# Minibinder design against Pseudovibrio stylochi acylphosphatase

The target is acylphosphatase from Pseudovibrio stylochi.

Target sequence: MQAERISISGRVQGVGYRYWFMTQAVRLGLRGWVKNCADGRVEAAIAGPKDACQKMIEAAYVGPRFARVSAIEKLGVINLPEACSQAKDGFQIVG

Starting binder sequence: MESLKELKEKILEAAKKGEKIIKVKLGELNALKEPDDVYEILEYLADNGIEVKSLYVKDDTLYIVV

Folding the sequences together gives this model.
């Protein structure tokens, strides 16, 4: 399963961003993961229909109440592991 | 139909009892149509020391993995 990998910069750690991201992704029927990076960024991989992925990126610029997103960069396409592609794997927080 | 407050408390109690996967029928949430409800549940759990690792949907049921 192919996924779009993105990098999210700004005030995005410690403000509920990963939970918010995961909630939106599940609502849009997306699979994948989201994590905090040591440098203060959030990274995510999203897999699903092209329209749903675009909506996820638009939502990611908004974020939850206390987030302040300054940039979102597309990092390219990756393959999700088979374990991430099943219904019960859903959308995960991996760090 | 439970209020969001009652549902949040029920989910927290289940997590505190050691349930690793908590199931919520979508009819109890207006759920996935109103992302704020699910987000409020996750924040409520976090405020009470319960981290959510993943979410998934199957057969009208939201699965909260802790």
């Amino acid at each position: 399963m192919q996924a779009e990998r993105i990098s999210i910069s700004g005030r995005v750690q410690g403000v509920g961003y990963r939970y918010w991201f995961m909630t939106q992704a599940v609502r849009l029927g997306l699979r994948g993961w989201v994590k905090n990076c040591a440098d203060g960024r959030v990274e995510a991989a999203i897999a699903g229909p092209k329209d749903a992925c675009q909506k996820m990126i638009e939502a990611a610029y908004v974020g939850p109440r206390f987030a302040r997103v300054s940039a979102i960069e597309k990092l390219g396409v990756i393959n999700l592991p088979e374990a991430c592609s099943q219904a019960k794997d859903g959308f995960q927080i991996v760090g | 139909m439970e209020s969001l407050k009652e549902l949040k408390e029920k989910i927290l109690e289940a997590a505190k009892k050691g349930e690793k996967i908590i199931k919520v029928k979508l009819g109890e949430l207006n759920a996935l149509k109103e992302p704020d409800d699910v987000y409020e549940i996750l924040e409520y759990l976090a405020d009470n020391g319960i981290e959510v690792k993943s979410l998934y949907v199957k057969d009208d049921t939201l699965y909260i993995v802790v």

All structures and outcomes here are computed predictions, with nothing measured in a lab.

## Trial 1

The binder changes from L to H at position 42 in helix 3 and from E to L at loop position 51. It comes out far behind the starting design in the prediction. L42 rests against target Y19, which E51 only grazes, and the variant cannot be placed reliably. Polar histidine may suit that aromatic ring less than leucine does, but either substitution could be responsible.

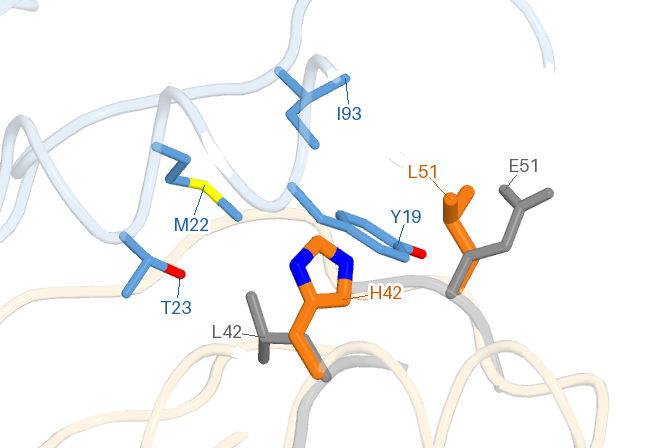
Positions 42 (L to H) and 51 (E to L) are overlaid on the earlier pose near target Y19, M22, T23 and I93, with old side chains gray, new ones orange and target residues blue. Only one of the repeated predictions is pictured each time, with dashes for its possible hydrogen bonds; the discussion ignores those that don't recur across predictions.

## Trial 2

With Y to A at position 39 in helix 3 and E to P at position 51, the modelled interaction gets weaker. Y39 spans target Y19, W20 and P64, whereas alanine reaches only W20, probably leaving a hydrophobic patch uncovered. P51 still just brushes Y19, but binder V52 loses its backbone hydrogen bond to that residue, perhaps because proline constrains the loop.

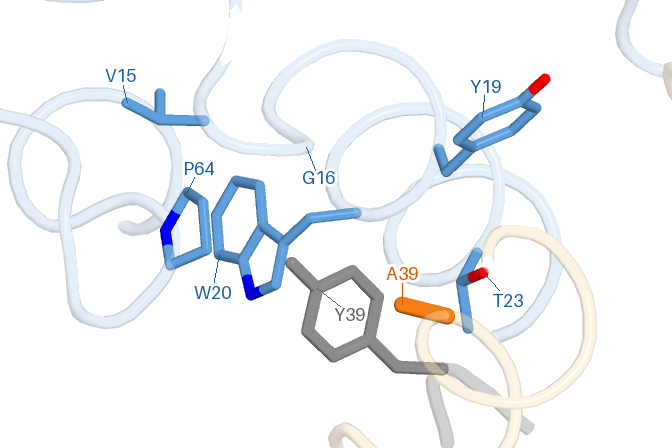
Y to A at position 39 is shown with target Y19, W20, T23 and P64.

## Trial 3

The substitutions are E to K at position 40, L to V at position 42 and E to D at position 51. The variant is predicted to bind far better and becomes the incumbent.

V42 touches target T23 as well as Y19, and D51 forms a hydrogen bond to Y19, which the longer glutamate hardly reached. K40, in helix 3, makes no lasting contact. Binder V52 gives up its backbone hydrogen bond to Y19 but now lies against target M22, while binder Y39 and L55 both pick up T23. The shorter side chains may let the surfaces settle closer together, though no substitution is tested alone.

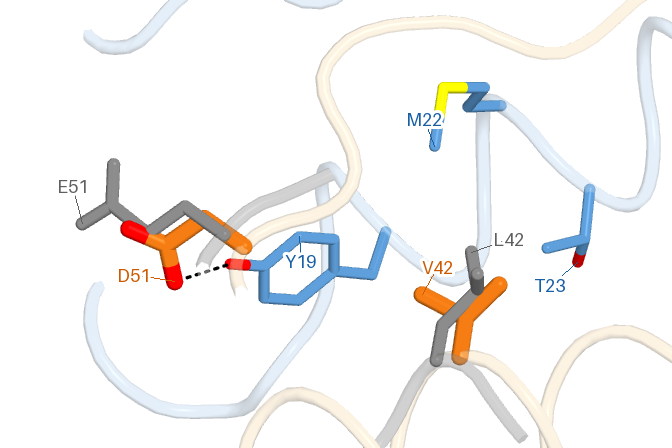
Positions 42 (L to V) and 51 (E to D) appear with target Y19, M22 and T23.

## Trial 4

Changing V to I at loop position 52 and L to K at position 55 in strand 2 is predicted to impair binding severely. In the incumbent, V52 meets target M22, and L55 sits against target M22, T23 and V26 while its backbone pairs with F91. No dependable complex emerges for the variant. Burying a charge on this largely nonpolar patch is a plausible cause.

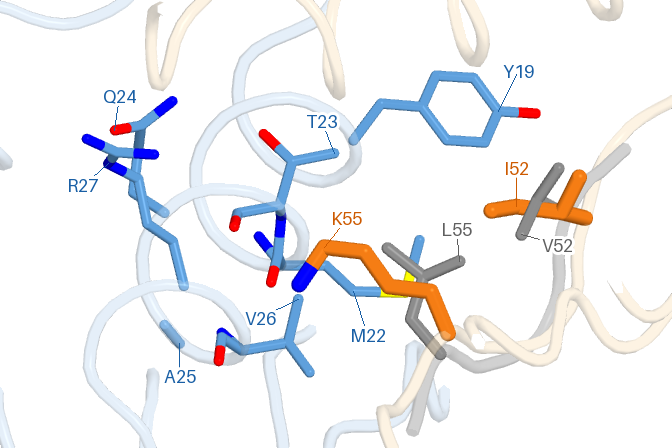
Positions 55 (L to K) and 52 (V to I) are overlaid on the earlier pose near target M22, T23 and V26.

## Trial 5

This trial combines D to N at position 36 in helix 3, Y to M at position 39 and K to W at position 53 in strand 2. The modelled interaction gets much weaker, and the binder's placement becomes uncertain. In the incumbent, D36 skims target W20 and Q24, Y39 covers Y19, W20, T23 and P64, and the K53 backbone bonds to I93. Flexible methionine may be a poor replacement for a broad, flat ring.

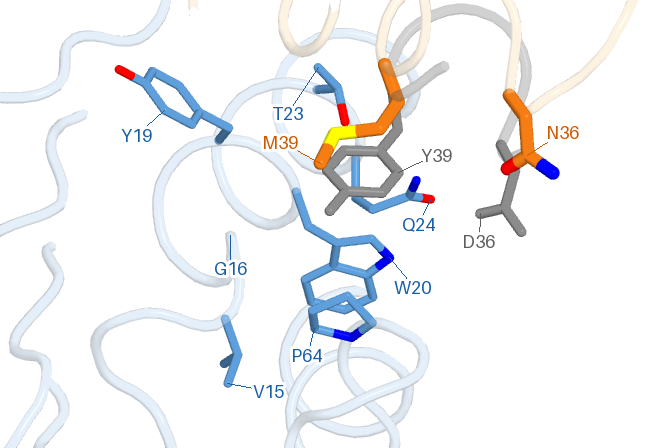
Positions 39 (Y to M) and 36 (D to N) appear with target Y19, W20, Q24 and P64.

## Trial 6

The binder takes Y to F at position 39, V to S at position 52 and Y to V at position 56 in strand 2. It falls far behind in the prediction, with no trustworthy pose. Phenylalanine keeps the ring at 39, but serine offers less nonpolar surface for target M22, and valine is much shorter than the tyrosine lying along target K88. The result therefore does not establish whether Y39 needs its hydroxyl.

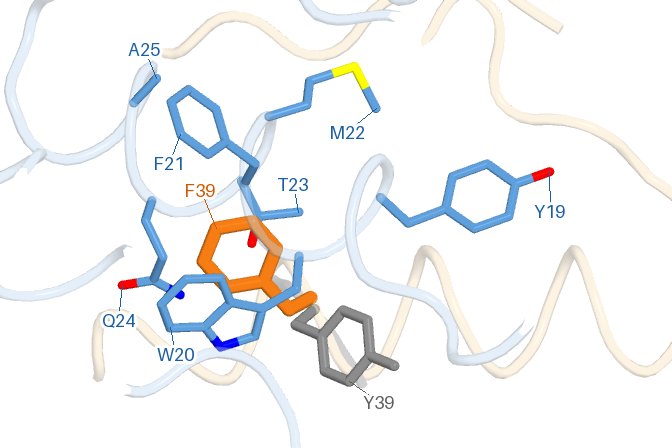
Y to F at position 39 is overlaid on the earlier pose near target Y19, W20 and T23.

## Trial 7

Together, P to E at loop position 35, D to R at position 51 and L to Y at position 55 are predicted to be very harmful. The model no longer settles on a binding mode. In the incumbent, the P35 backbone bonds to target Q24, D51 bonds to Y19, and L55 fits against M22, T23 and V26. Arginine cannot accept a hydrogen bond as aspartate does, and tyrosine may crowd the leucine's site.

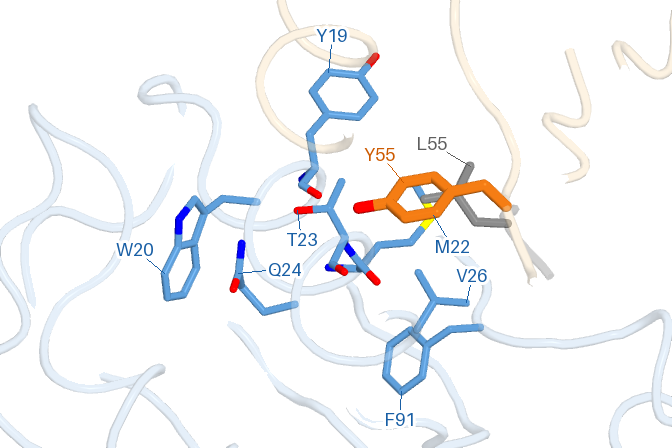
L to Y at position 55 is overlaid on the earlier pose near target M22, T23, V26 and F91.

## Trial 8

Here the substitutions are E to S at loop position 34, V to K at position 42 and L to Y at position 55. The variant is predicted to bind far worse, and its docking is unresolved. E34 has only a glancing contact with target R27, so the others are likelier causes: lysine brings a charge to where V42 meets target Y19 and T23, and tyrosine again adds bulk at 55.

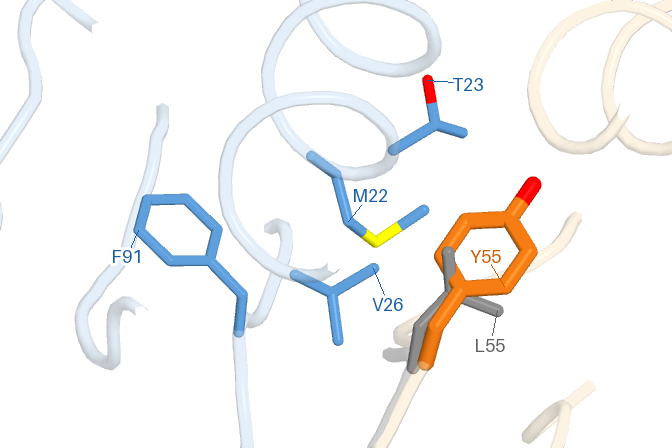
L to Y at position 55 is overlaid on the earlier pose beside target M22, T23, V26 and F91.

## Trial 9

With V to A at position 52, S to H at position 54 in strand 2 and Y to T at position 56, the design comes out behind in the prediction. A52 only brushes target M22 and Y19. H54 keeps serine's contact with target Q92, and T56 meets D89 and G90 in place of K88. Binder D36 gains a hydrogen bond to target Q24 and binder V38 reaches R27, but binder A46 leaves Y19. Looser packing around M22 and Y19 may outweigh the gains.

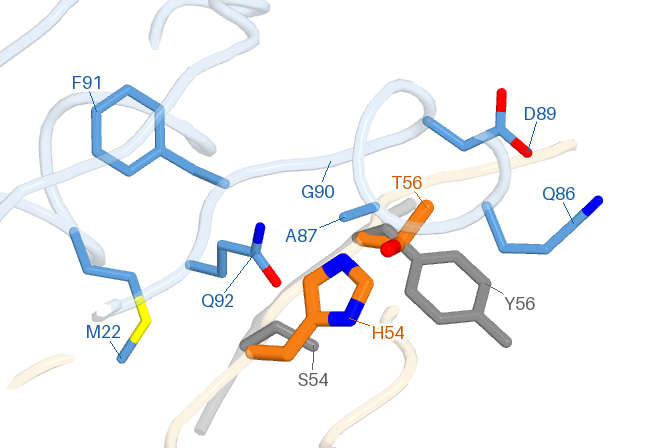
Positions 54 (S to H) and 56 (Y to T) appear with target D89, G90, F91 and Q92.

## Trial 10

The binder changes from E to I at position 34, Y to W at position 56 and V to I at position 57 in strand 2. The modelled interaction gets much weaker. Yet I34 meets target R27 more fully, W56 adds G90 to its contact with K88, and I57 closes on V26. Binder V42, however, loses target T23. Extra bulk at the edges may unseat the center, but the contacts hardly account for so large a drop.

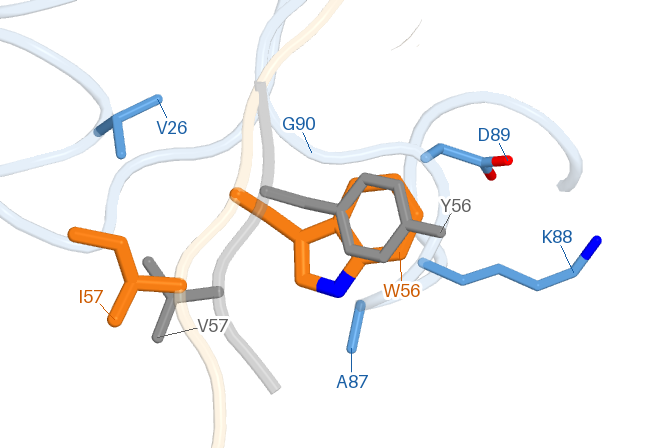
Positions 56 (Y to W) and 57 (V to I) appear with target V26, K88 and G90.

## Trial 11

Substituting L to Y at loop position 32 and A to W at position 46 in helix 3 is predicted to impair binding greatly. L32 only skims target R27, while A46 sits directly against target Y19. The variant has no reliable placement, possibly because tryptophan cannot fit in a space that suits a methyl group.

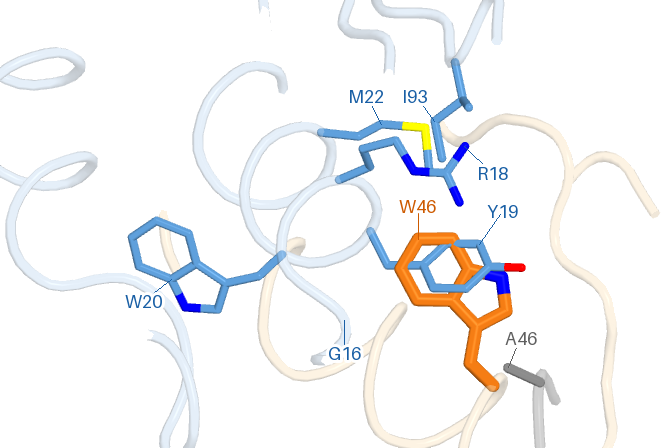
A to W at position 46 is overlaid on the earlier pose near target R18, Y19 and M22.

## Trial 12

This trial makes S to T at loop position 3, along with L to K at position 26 and L to R at position 29, both in helix 2. The set is predicted to be helpful and is carried forward in the new incumbent.

None of these positions holds a contact with the target before or after. Elsewhere, binder D36 gains a hydrogen bond to target Q24, and binder Y56 meets target A87. The effect appears indirect, perhaps arising from added positive charge or a small shift in the binder's fold.

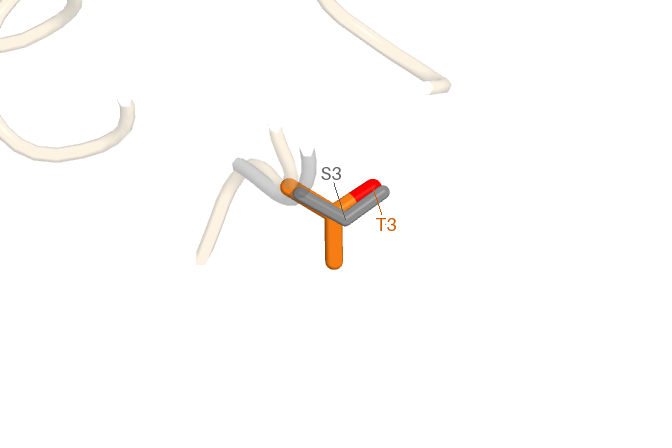
S to T at position 3 is shown, with no target residue close enough to draw.

## Trial 13

With D to H at position 36, Y to K at position 56 and V to L at position 57, the binder is predicted to bind much worse. The incumbent's D36 hydrogen-bonds to target W20 and Q24, whereas histidine merely grazes W20. K56 extends the contact with target A87 to K88 and G90, and L57 stays marginal at V26. The lost hydrogen bonds are a likely cause, and placing lysine beside target K88 may add repulsion.

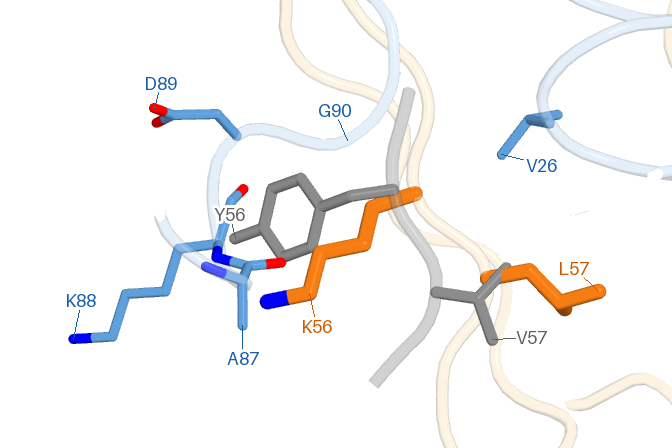
Positions 56 (Y to K) and 57 (V to L) appear with target V26, A87, K88 and G90.

## Trial 14

The substitutions are P to I at position 35, A to Q at position 46 and K to E at position 53. The variant lands far behind in the prediction. Each position keeps its target partner: R27, Y19 and the I93 backbone, respectively. However, binder D51 loses its hydrogen bond to Y19, and binder Y56 leaves target A87. The larger glutamine may disturb the fit around Y19, although the other substitutions could contribute.

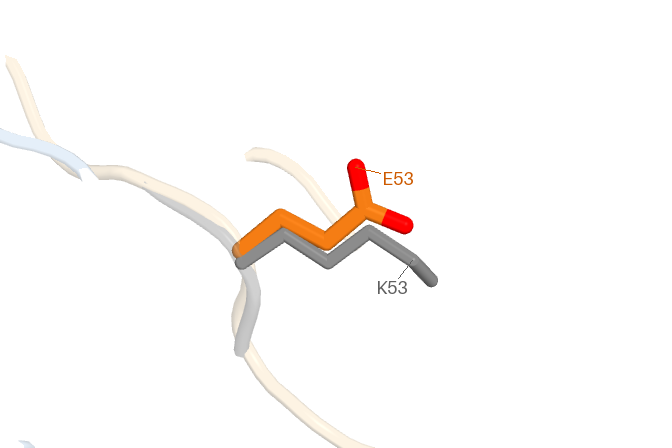
K to E at position 53 is shown, with no target residue close enough to draw.

## Trial 15

Combining V to Q at position 38 in helix 3, K to L at position 53 and S to A at position 54 is predicted to be very harmful. No convincing complex forms in the model. In the incumbent, V38 rests on target T23, the K53 backbone pairs with I93, and S54 touches Q92. Backbone pairing needs no particular side chain in principle, so the longer, polar residue against T23 is one suspect.

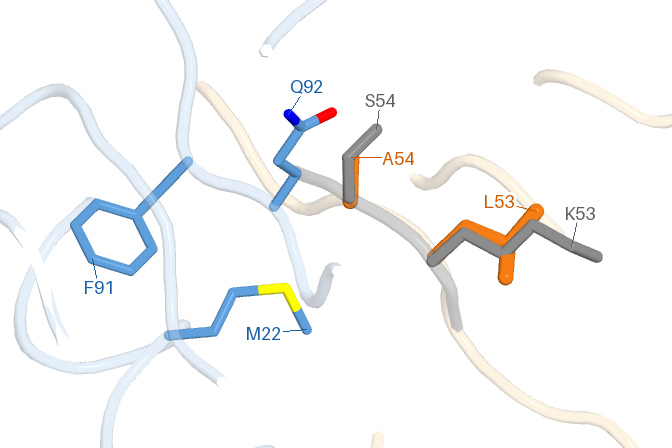
Positions 53 (K to L) and 54 (S to A) are overlaid on the earlier pose near target M22, F91 and Q92.

## Trial 16

The binder takes P to I at position 35, D to E at position 36 and S to N at position 54. The modelled interaction weakens sharply, leaving the pose in doubt. The original residues meet target R27, W20 and Q24, and Q92, respectively. Glutamate keeps the charge at 36 but may overshoot the hydrogen-bond partners, and removing proline may loosen the start of helix 3.

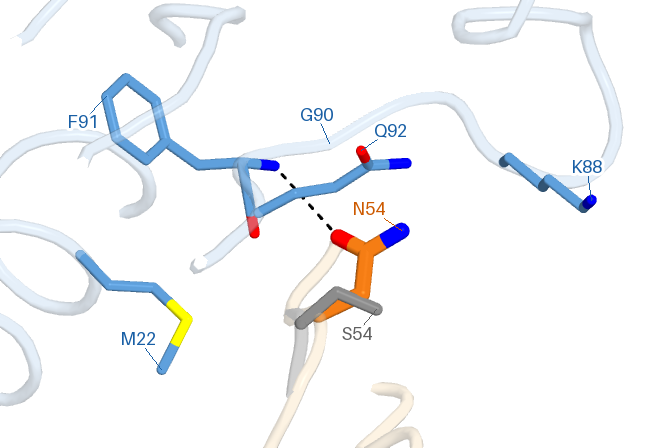
S to N at position 54 appears with target G90, F91 and Q92.

## Trial 17

Changing E to I at loop position 2 and E to K at position 43 in helix 3 is predicted to improve binding, and this variant becomes the incumbent. Neither position has a persistent contact with the target in either design. Binder P35 regains a backbone hydrogen bond to target Q24, while binder Y56 loses target A87. That exchange does not clearly explain the gain, though the binder again becomes more positive.

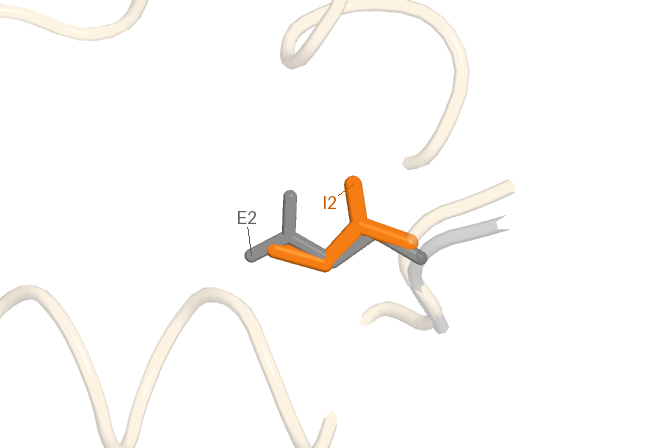
E to I at position 2 is shown, with no target residue close enough to draw.

## Trial 18

With D to L at position 36, L to I at position 55 and L to V at position 62 in strand 3, the variant is predicted to bind far worse. Leucine cannot make the hydrogen bonds of D36 to target W20 and Q24, and the backbone bond from binder P35 to Q24 also disappears. I55 retains target M22, V26 and the pairing with F91 but misses T23. V62 loses a faint contact with V26. Both the polar anchor and the packing seem to suffer.

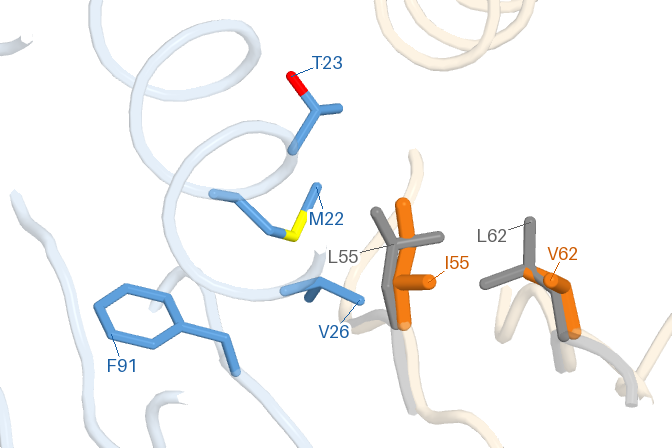
Positions 55 (L to I) and 62 (L to V) appear with target M22, T23, V26 and F91.

## Trial 19

This trial makes K to N at position 17 in helix 1, K to D at position 53 and L to Y at position 55. It comes out far behind in the prediction, without a credible pose. K17 lies off the interface, whereas K53 and L55 pair with the backbone of target I93 and F91. Aspartate tends to destabilize strands, and tyrosine may again be too large for the patch at target M22, T23 and V26.

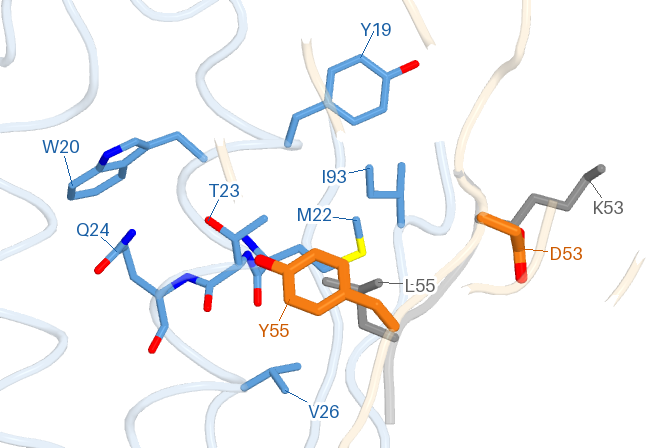
Positions 55 (L to Y) and 53 (K to D) are overlaid on the earlier pose near target M22, T23, V26 and I93.

## The best design

The best design comes from trial 17 and carries the substitutions of trials 3, 12 and 17. It is predicted to bind far better than the starting design, and its interface is modelled with confidence.

Final binder sequence: MITLKELKEKILEAAKKGEKIIKVKKGERNALKEPDDVYKIVKYLADNGIDVKSLYVKDDTLYIVV

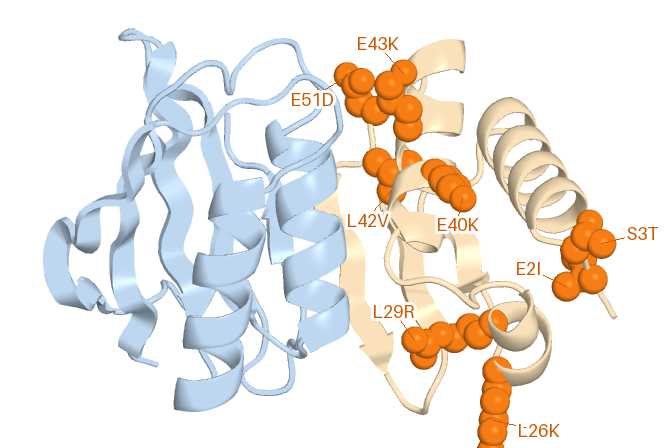
The whole final complex shows the target in pale blue and the binder in pale orange, with side chains that differ from the start as orange spheres.

## What the predictions favor

The predictions favor a close fit against the target helix running from Y19 to R27. Because substitutions always come in groups, the preferences at single positions are inferences.

On binder helix 3, the favored pattern is a broad tyrosine at 39 over target Y19, W20, T23 and P64, with compact nonpolar residues at 38, 42 and 46. Short acidic side chains anchor the ends: binder D36 bonds to target W20 and Q24, and binder D51 to target Y19. Binder P35 adds a backbone bond to Q24 and rests against R27.

Binder strand 2 pairs with target I93 and F91 through the backbone of K53 and L55, with S54 beside target Q92. The preferred packing is valine at 52 against target M22 and leucine at 55 against M22, T23 and V26. Every variant that replaces L55, K53, Y39 or D36 falls behind in the prediction.

The predictions argue against charge or extra bulk at binder positions 42, 46 and 55, against shrinking 39 or 52, and against adding edge contacts at the expense of the center. Each predicted gain also adds positive charge at positions that do not touch the target, a pattern worth testing further.